# Minibinder variants against ESAT-6-like protein EsxB

The target is ESAT-6-like protein EsxB from Corynebacterium: MSQGFKTEADVMRNTAHRVDDTNQEVSAELSRLRSIVDGVRASWEGTAQVSFDNLMQRWDASAKGLQDALQSISDNIRGNATSFENVEADNQSAFSAVGGQGLAL

Starting minibinder: ESAFQRAVRRQRRRLERERRRFLAAAADDVEAAKRGGKNAGELVRAIDRLDRKVRAFARIAEGKLQ

Predicted structure:
């Protein structure tokens, strides 16, 4: 157990998991909100239904924009965590392969 | 500050803009529900829950910028 040692890769990996989890929670809330909105729409009459359908189109576009931004951030964090893990693995392999010799260079 | 941290901060600003757009559109839905004589309370609470989770996401992502 490596007390007091946090690698940047460990921090990024933990952050990637946390943002992925939170992104999934936001997606679930968007789905739940859509169901509530659909239920409210179903109880409307006449002109109110037409006006609401126009608002739903704007709502869908805004929700997609929000979701895309969340996913972009999650992807960026996950991609950097993966890249940093590869660098650490490469360094460990190079260090092991060079172990007693790399330091002689 | 790394290039990664700058990119995440830029995306955080984008997220804030999209959050505000979504809340504005949702407010229109609330007003439409009220005009239709419908109970908007459940809709308002659901929007608030969503906004809290989006803000939590932003805080977690921002933690890597510091």
């Amino acid at each position: 157990m490596s007390q007091g040692f946090k690698t940047e890769a460990d921090v990024m990996r933990n952050t990637a998991h946390r943002v992925d989890d939170t992104n999934q929670e936001v997606s679930a809330e968007l789905s739940r909100l859509r169901s509530i909105v659909d239920g409210v729409r179903a109880s409307w009459e006449g002109t109110a239904q037409v006006s609401f359908d126009n608002l739903m189109q704007r709502w869908d576009a805004s929700a997609k924009g929000l979701q895309d931004a969340l996913q972009s951030i999650s992807d960026n964090i996950r991609g950097n965590a993966t890249s940093f893990e590869n660098v650490e693995a490469d360094n460990q392999s190079a260090f092991s392969a060079v172990g007693g010799q790399g330091l002689a260079l | 500050e790394s290039a990664f941290q700058r990119a995440v901060r830029r995306q955080r600003r984008r997220l804030e803009r999209e959050r505000r757009r979504f809340l504005a559109a949702a407010a229109d839905d609330v007003e439409a529900a009220k005009r239709g004589g419908k109970n908007a309370g459940e809709l308002v609470r659901a929007i608030d829950r969503l906004d809290r989770k989006v803000r939590a996401f932003a805080r977690i992502a921002e933690g890597k910028l510091q």

All structures and binding effects here are model predictions, so experiments might show something different.

## Trial 1: K38->Q

Q: The binder's loop residue K38 rests against target S43 and hydrogen-bonds to its backbone. Is predicted binding diminished in the K38->Q variant?

A: Yes, diminished. The variant cannot be placed reliably on the target, so contacts offer no explanation. The starting design remains the baseline.

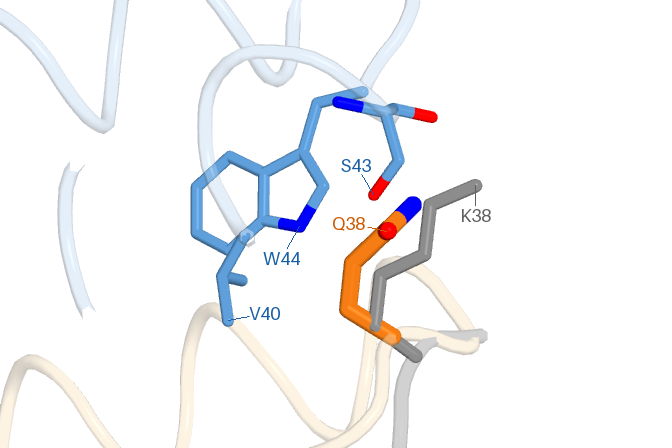
K38->Q overlaid on the baseline pose, with the old side chain gray, the new one orange, and target V40, S43 and W44 blue. Here and below, any dashes link polar atoms that lie close in one sampled model; the text counts only contacts that most of the models share.

## Trial 2: Q11->F

Q: Q11, in the binder's first helix, lies against target I73. Which predicted bin fits Q11->F: stronger binder, weaker binder, or no change?

A: Weaker binder, by a large predicted margin. No dependable bound structure emerges. The rigid ring may be hard to accommodate here, but that is conjecture.

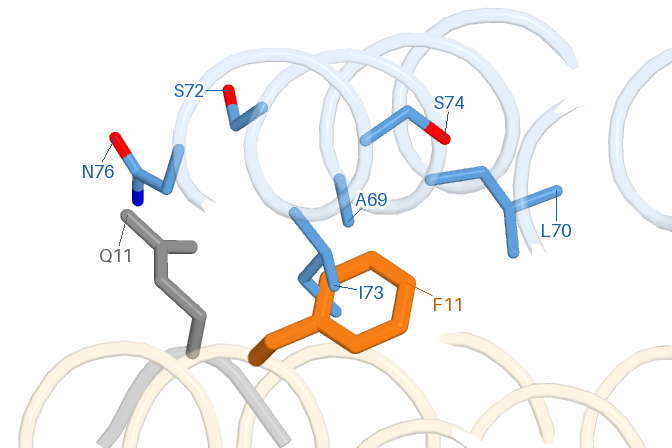
Q11->F overlaid on the baseline pose, near target S72, I73 and N76.

## Trial 3: R19->F

Q: Binder R19, in the first helix, only grazes target L66. What does R19->F do to the modelled strength of the complex?

A: Weakens it in the model. The phenylalanine's position is uncertain, leaving the cause unclear.

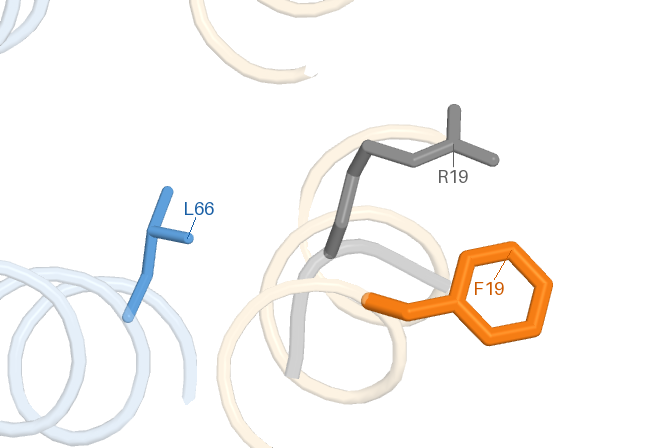
R19->F overlaid on the baseline pose, beside target L66.

## Trial 4: A26->S

Q: Binder A26, in the first helix, makes marginal contact with target W59. Is A26->S predicted to strengthen or weaken the complex?

A: It is predicted to strengthen it greatly, and this variant becomes the baseline. The serine hydrogen-bonds to target W59, and binder A25 and D29 now also lie against that tryptophan. A small hydroxyl group probably gives the indole NH a partner while letting the helix sit close.

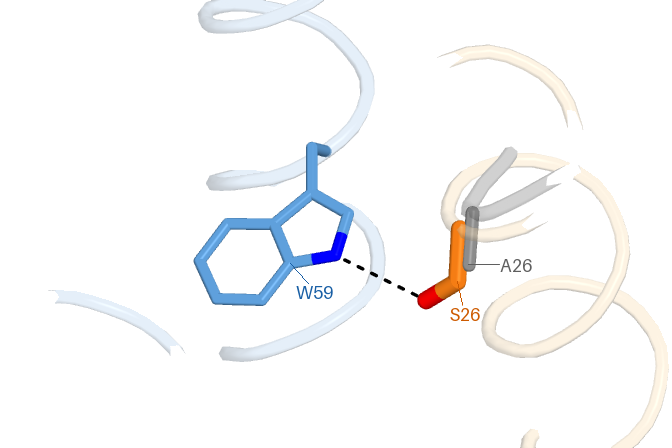
A26->S beside target W59.

## Trial 5: F57->M

Q: F57, in the binder's second helix, nestles among target V19, T22, N23, L70 and I73. Might the F57->M variant be expected to bind more poorly?

A: Yes, poorer binding is expected. Methionine keeps the other neighbours but loses target I73, and binder I60 loses target V19. New first-helix contacts with target A69 and S72 do not compensate. A flexible chain seems to fill this pocket less well than a flat, nonpolar ring.

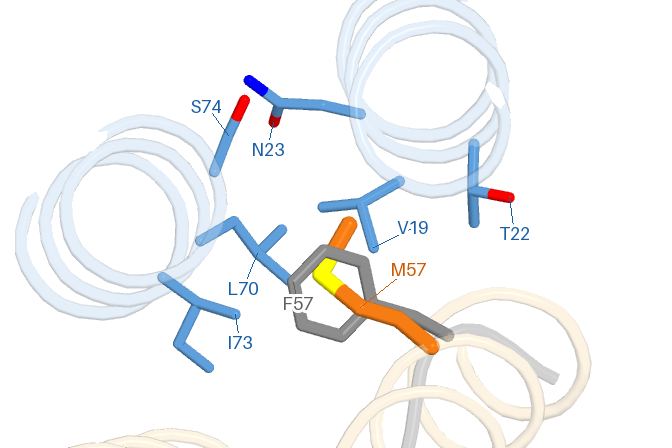
F57->M among target V19, T22, N23, L70 and I73.

## Trial 6: F22->W

Q: Binder F22, in the first helix, contacts target L30, L33, W59, S62, A63 and L66. Is F22->W expected to increase affinity?

A: No; a decrease is expected. Tryptophan loses target L30 and L33 while keeping the rest. The larger ring apparently cannot bridge the two target helices as phenylalanine does.

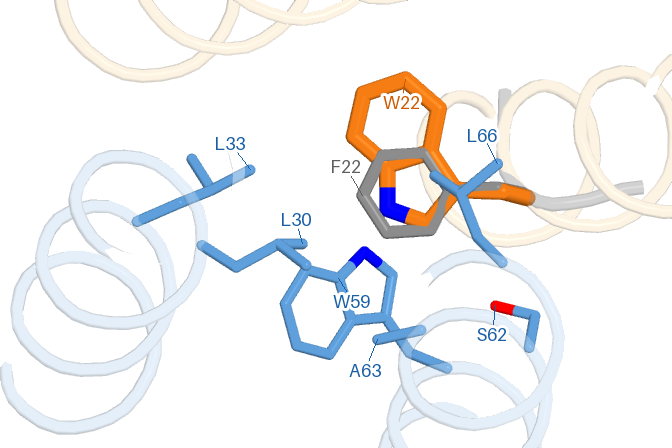
F22->W among target L30, L33, W59, S62, A63 and L66.

## Trial 7: A32->I

Q: Binder A32, late in the first helix, touches target W44 and F52. Is computed binding diminished in the A32->I variant?

A: No, computed binding is about the same, and alanine stays. Isoleucine retains both aromatic neighbours and reaches target L55, suggesting room for bulk but little reward for it.

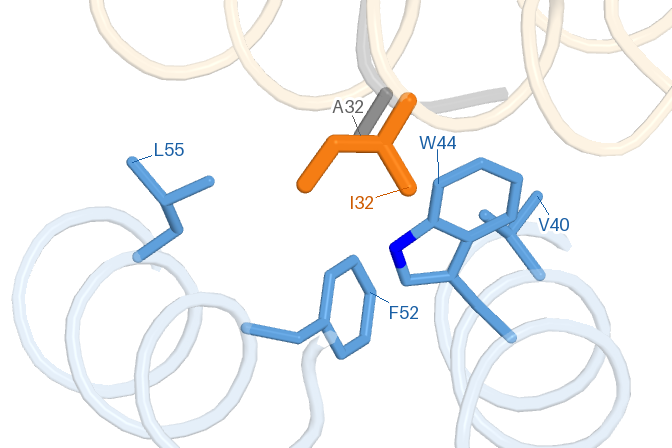
A32->I near target W44, F52 and L55.

## Trial 8: D28->I

Q: Binder D28, in the first helix, just brushes target L55. Sort D28->I by its prediction: stronger binder, weaker binder, or no change?

A: Weaker binder is the prediction, although isoleucine makes fuller contact with target L55. The aspartate forms a salt bridge with target R58 in the starting design, so its charge may still help, but the baseline's contacts do not establish this.

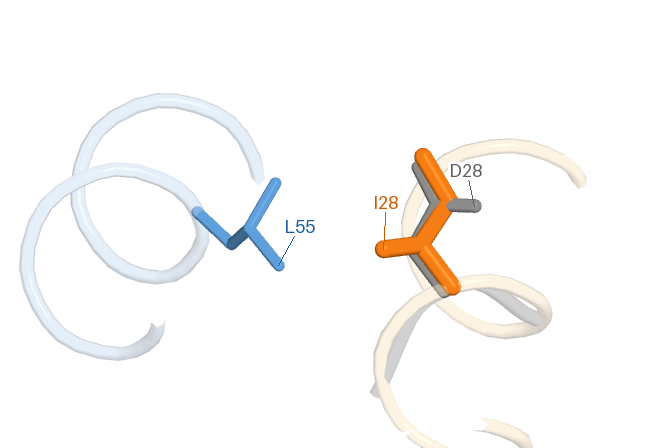
D28->I beside target L55.

## Trial 9: F57->Y

Q: Binder F57 occupies the pocket lined by target V19, T22, N23, L70 and I73. What does F57->Y do to the predicted strength of the complex?

A: It is predicted to weaken it. Tyrosine hydrogen-bonds to target S74 and the backbone of L70 and S74, but loses N23. Those bonds may not repay the cost of stripping water from the hydroxyl. As with methionine, the result suggests a pocket best matched by phenylalanine.

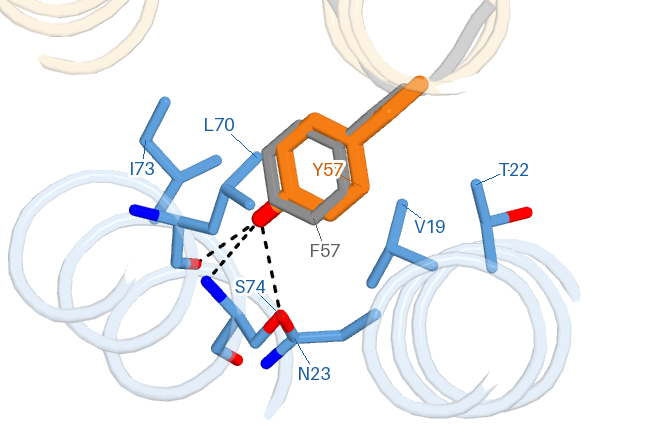
F57->Y among target V19, T22, N23, L70, I73 and S74.

## Trial 10: K38->N

Q: In the current baseline, the binder's loop residue K38 simply leans on target S43. Does K38->N strengthen or weaken the modelled complex?

A: Does neither in the model, so lysine stays. Asparagine contacts target V40 and W44 and hydrogen-bonds to S43 and W44, perhaps merely replacing bonds to water. Why the similar glutamine fares worse, on an earlier baseline, is unresolved.

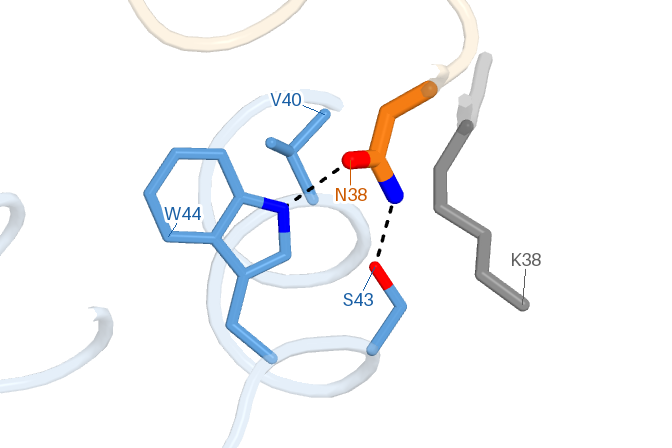
K38->N near target V40, S43 and W44.

## Trial 11: A25->D

Q: Binder A25, in the first helix, sits against target W59. Might the A25->D variant be expected to bind more poorly?

A: No; similar binding is expected, and the swap is not kept. Aspartate still touches target W59, adding a salt bridge to R58 and a hydrogen bond to S62. The cost of dehydrating a charge may cancel these gains.

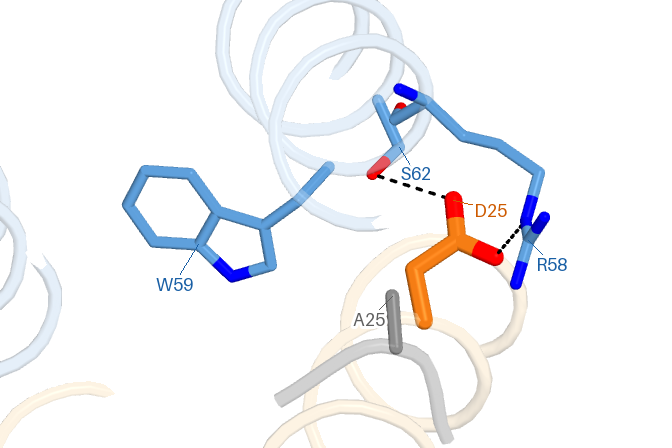
A25->D near target R58, W59 and S62.

## Trial 12: R12->L

Q: Binder R12, in the first helix, has no consistent contact with the target. Is R12->L expected to increase affinity?

A: Yes, an increase is expected, and the swap joins A26->S in the baseline. Leucine settles against target I73, probably extending the hydrophobic interface. Nearby, binder F4 and L15 contact target N76 and A69 respectively, and binder Q11 hydrogen-bonds to the backbone of target S72.

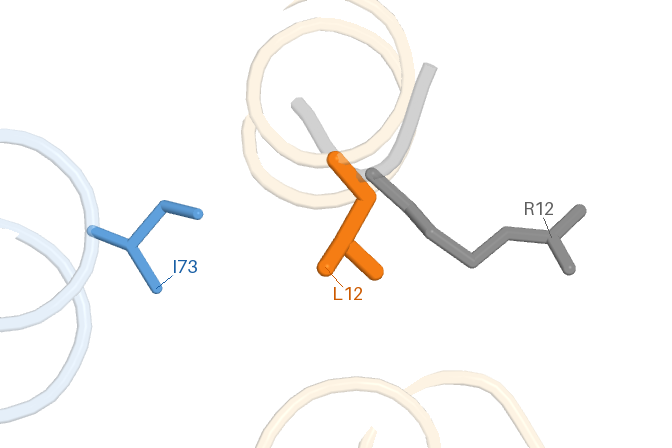
R12->L beside target I73.

## Trial 13: I60->L

Q: Binder I60, in the second helix, lies against target R18 and V19. Is predicted binding diminished in the I60->L variant?

A: No, predicted binding is essentially unchanged, and isoleucine stays. Leucine touches the same residues, so the branching of the side chain seems to matter little here.

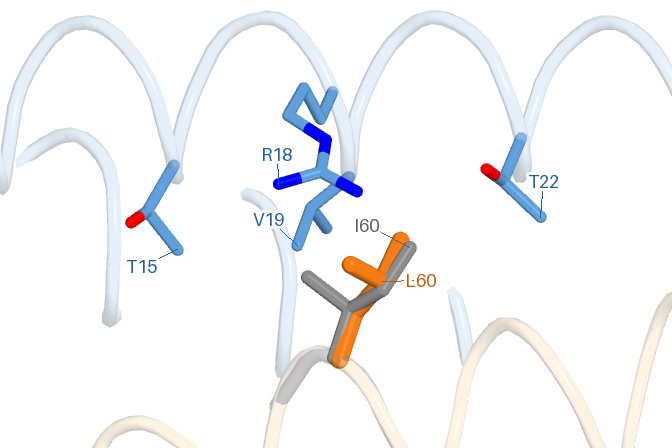
I60->L near target R18 and V19.

## Trial 14: E42->H

Q: Binder E42, early in the second helix, rests on target I36. Where does the prediction put E42->H: stronger binder, weaker binder, or no change?

A: No change is predicted, and glutamate stays. Histidine only skims target I36, which suggests that this contact contributes little.

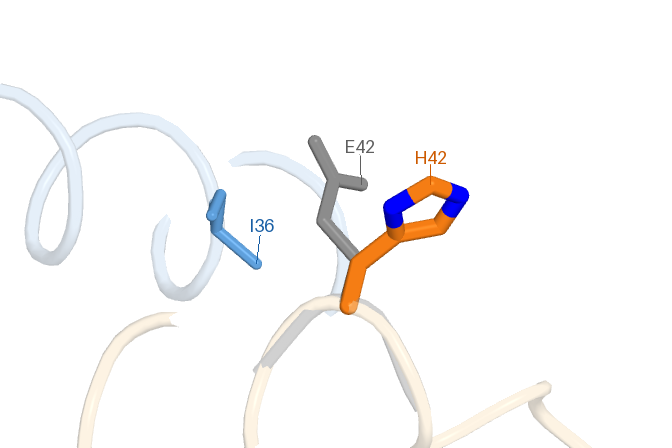
E42->H beside target I36.

## Trial 15: D29->I

Q: Binder D29, in the first helix, contacts target F52 and W59. What does D29->I do to the computed strength of the complex?

A: Strengthens it in the computation, and the swap enters the baseline. Isoleucine keeps both aromatic contacts and adds target V37, L55 and M56. This hydrophobic patch probably suits a branched hydrocarbon better than a carboxylate, which is costly to bury.

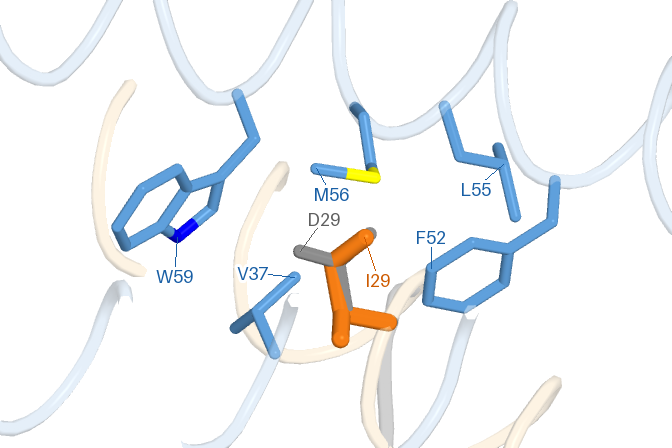
D29->I among target V37, F52, L55, M56 and W59.

## Trial 16: L15->A

Q: Binder L15, in the first helix, meets target A69, L70 and I73. Is L15->A predicted to strengthen or weaken the complex?

A: It is predicted to do neither, and leucine stays. Alanine hardly reaches those residues, but binder R14, E18 and F22 gain contacts with target A69, L66 and L33 respectively. Small adjustments along the helix may offset the lost bulk.

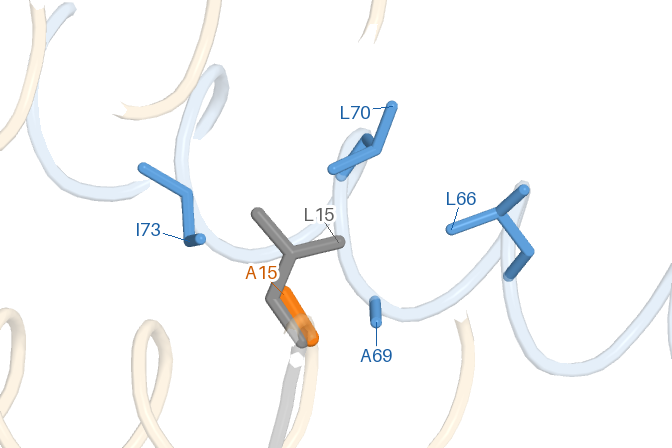
L15->A near target L66, A69, L70 and I73.

## R12->L/A26->S/D29->I

The best design overall carries R12->L/A26->S/D29->I. It is predicted to bind far better than the starting design, and its interface is modelled with confidence.

Its sequence: ESAFQRAVRRQLRRLERERRRFLAASADIVEAAKRGGKNAGELVRAIDRLDRKVRAFARIAEGKLQ

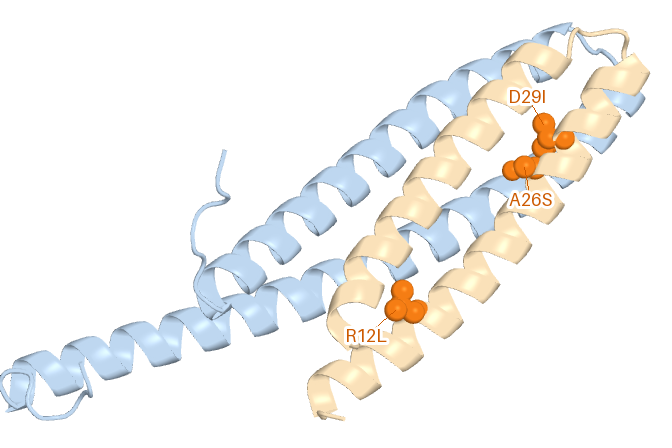
The whole final complex, with the target pale blue, the binder pale orange and the side chains of R12->L/A26->S/D29->I as orange spheres.

## What the predictions favor

The predictions favor a binder that covers the hydrophobic stripe along the target's two helices. Binder positions 22 and 57 each span those helices, and phenylalanine outperforms the alternatives tried at both. Aliphatic side chains are favored at binder position 12, facing target I73, and at 29, facing the patch around target F52. The largest predicted gain comes from a small polar residue, binder S26, hydrogen-bonded to target W59.

Binder F4, L43, I47, L50 and V54 supply further nonpolar contacts, and binder R49 and K53 pair with target E29 and E25, though none of these positions is varied. Binder positions 15, 25, 32, 42 and 60 tolerate the swaps tried, and extra contacts alone do not ensure a gain.

On the binder, the predictions argue against tryptophan at 22, methionine or tyrosine at 57, isoleucine at 28, glutamine at 38, and phenylalanine at 19 or, above all, at 11.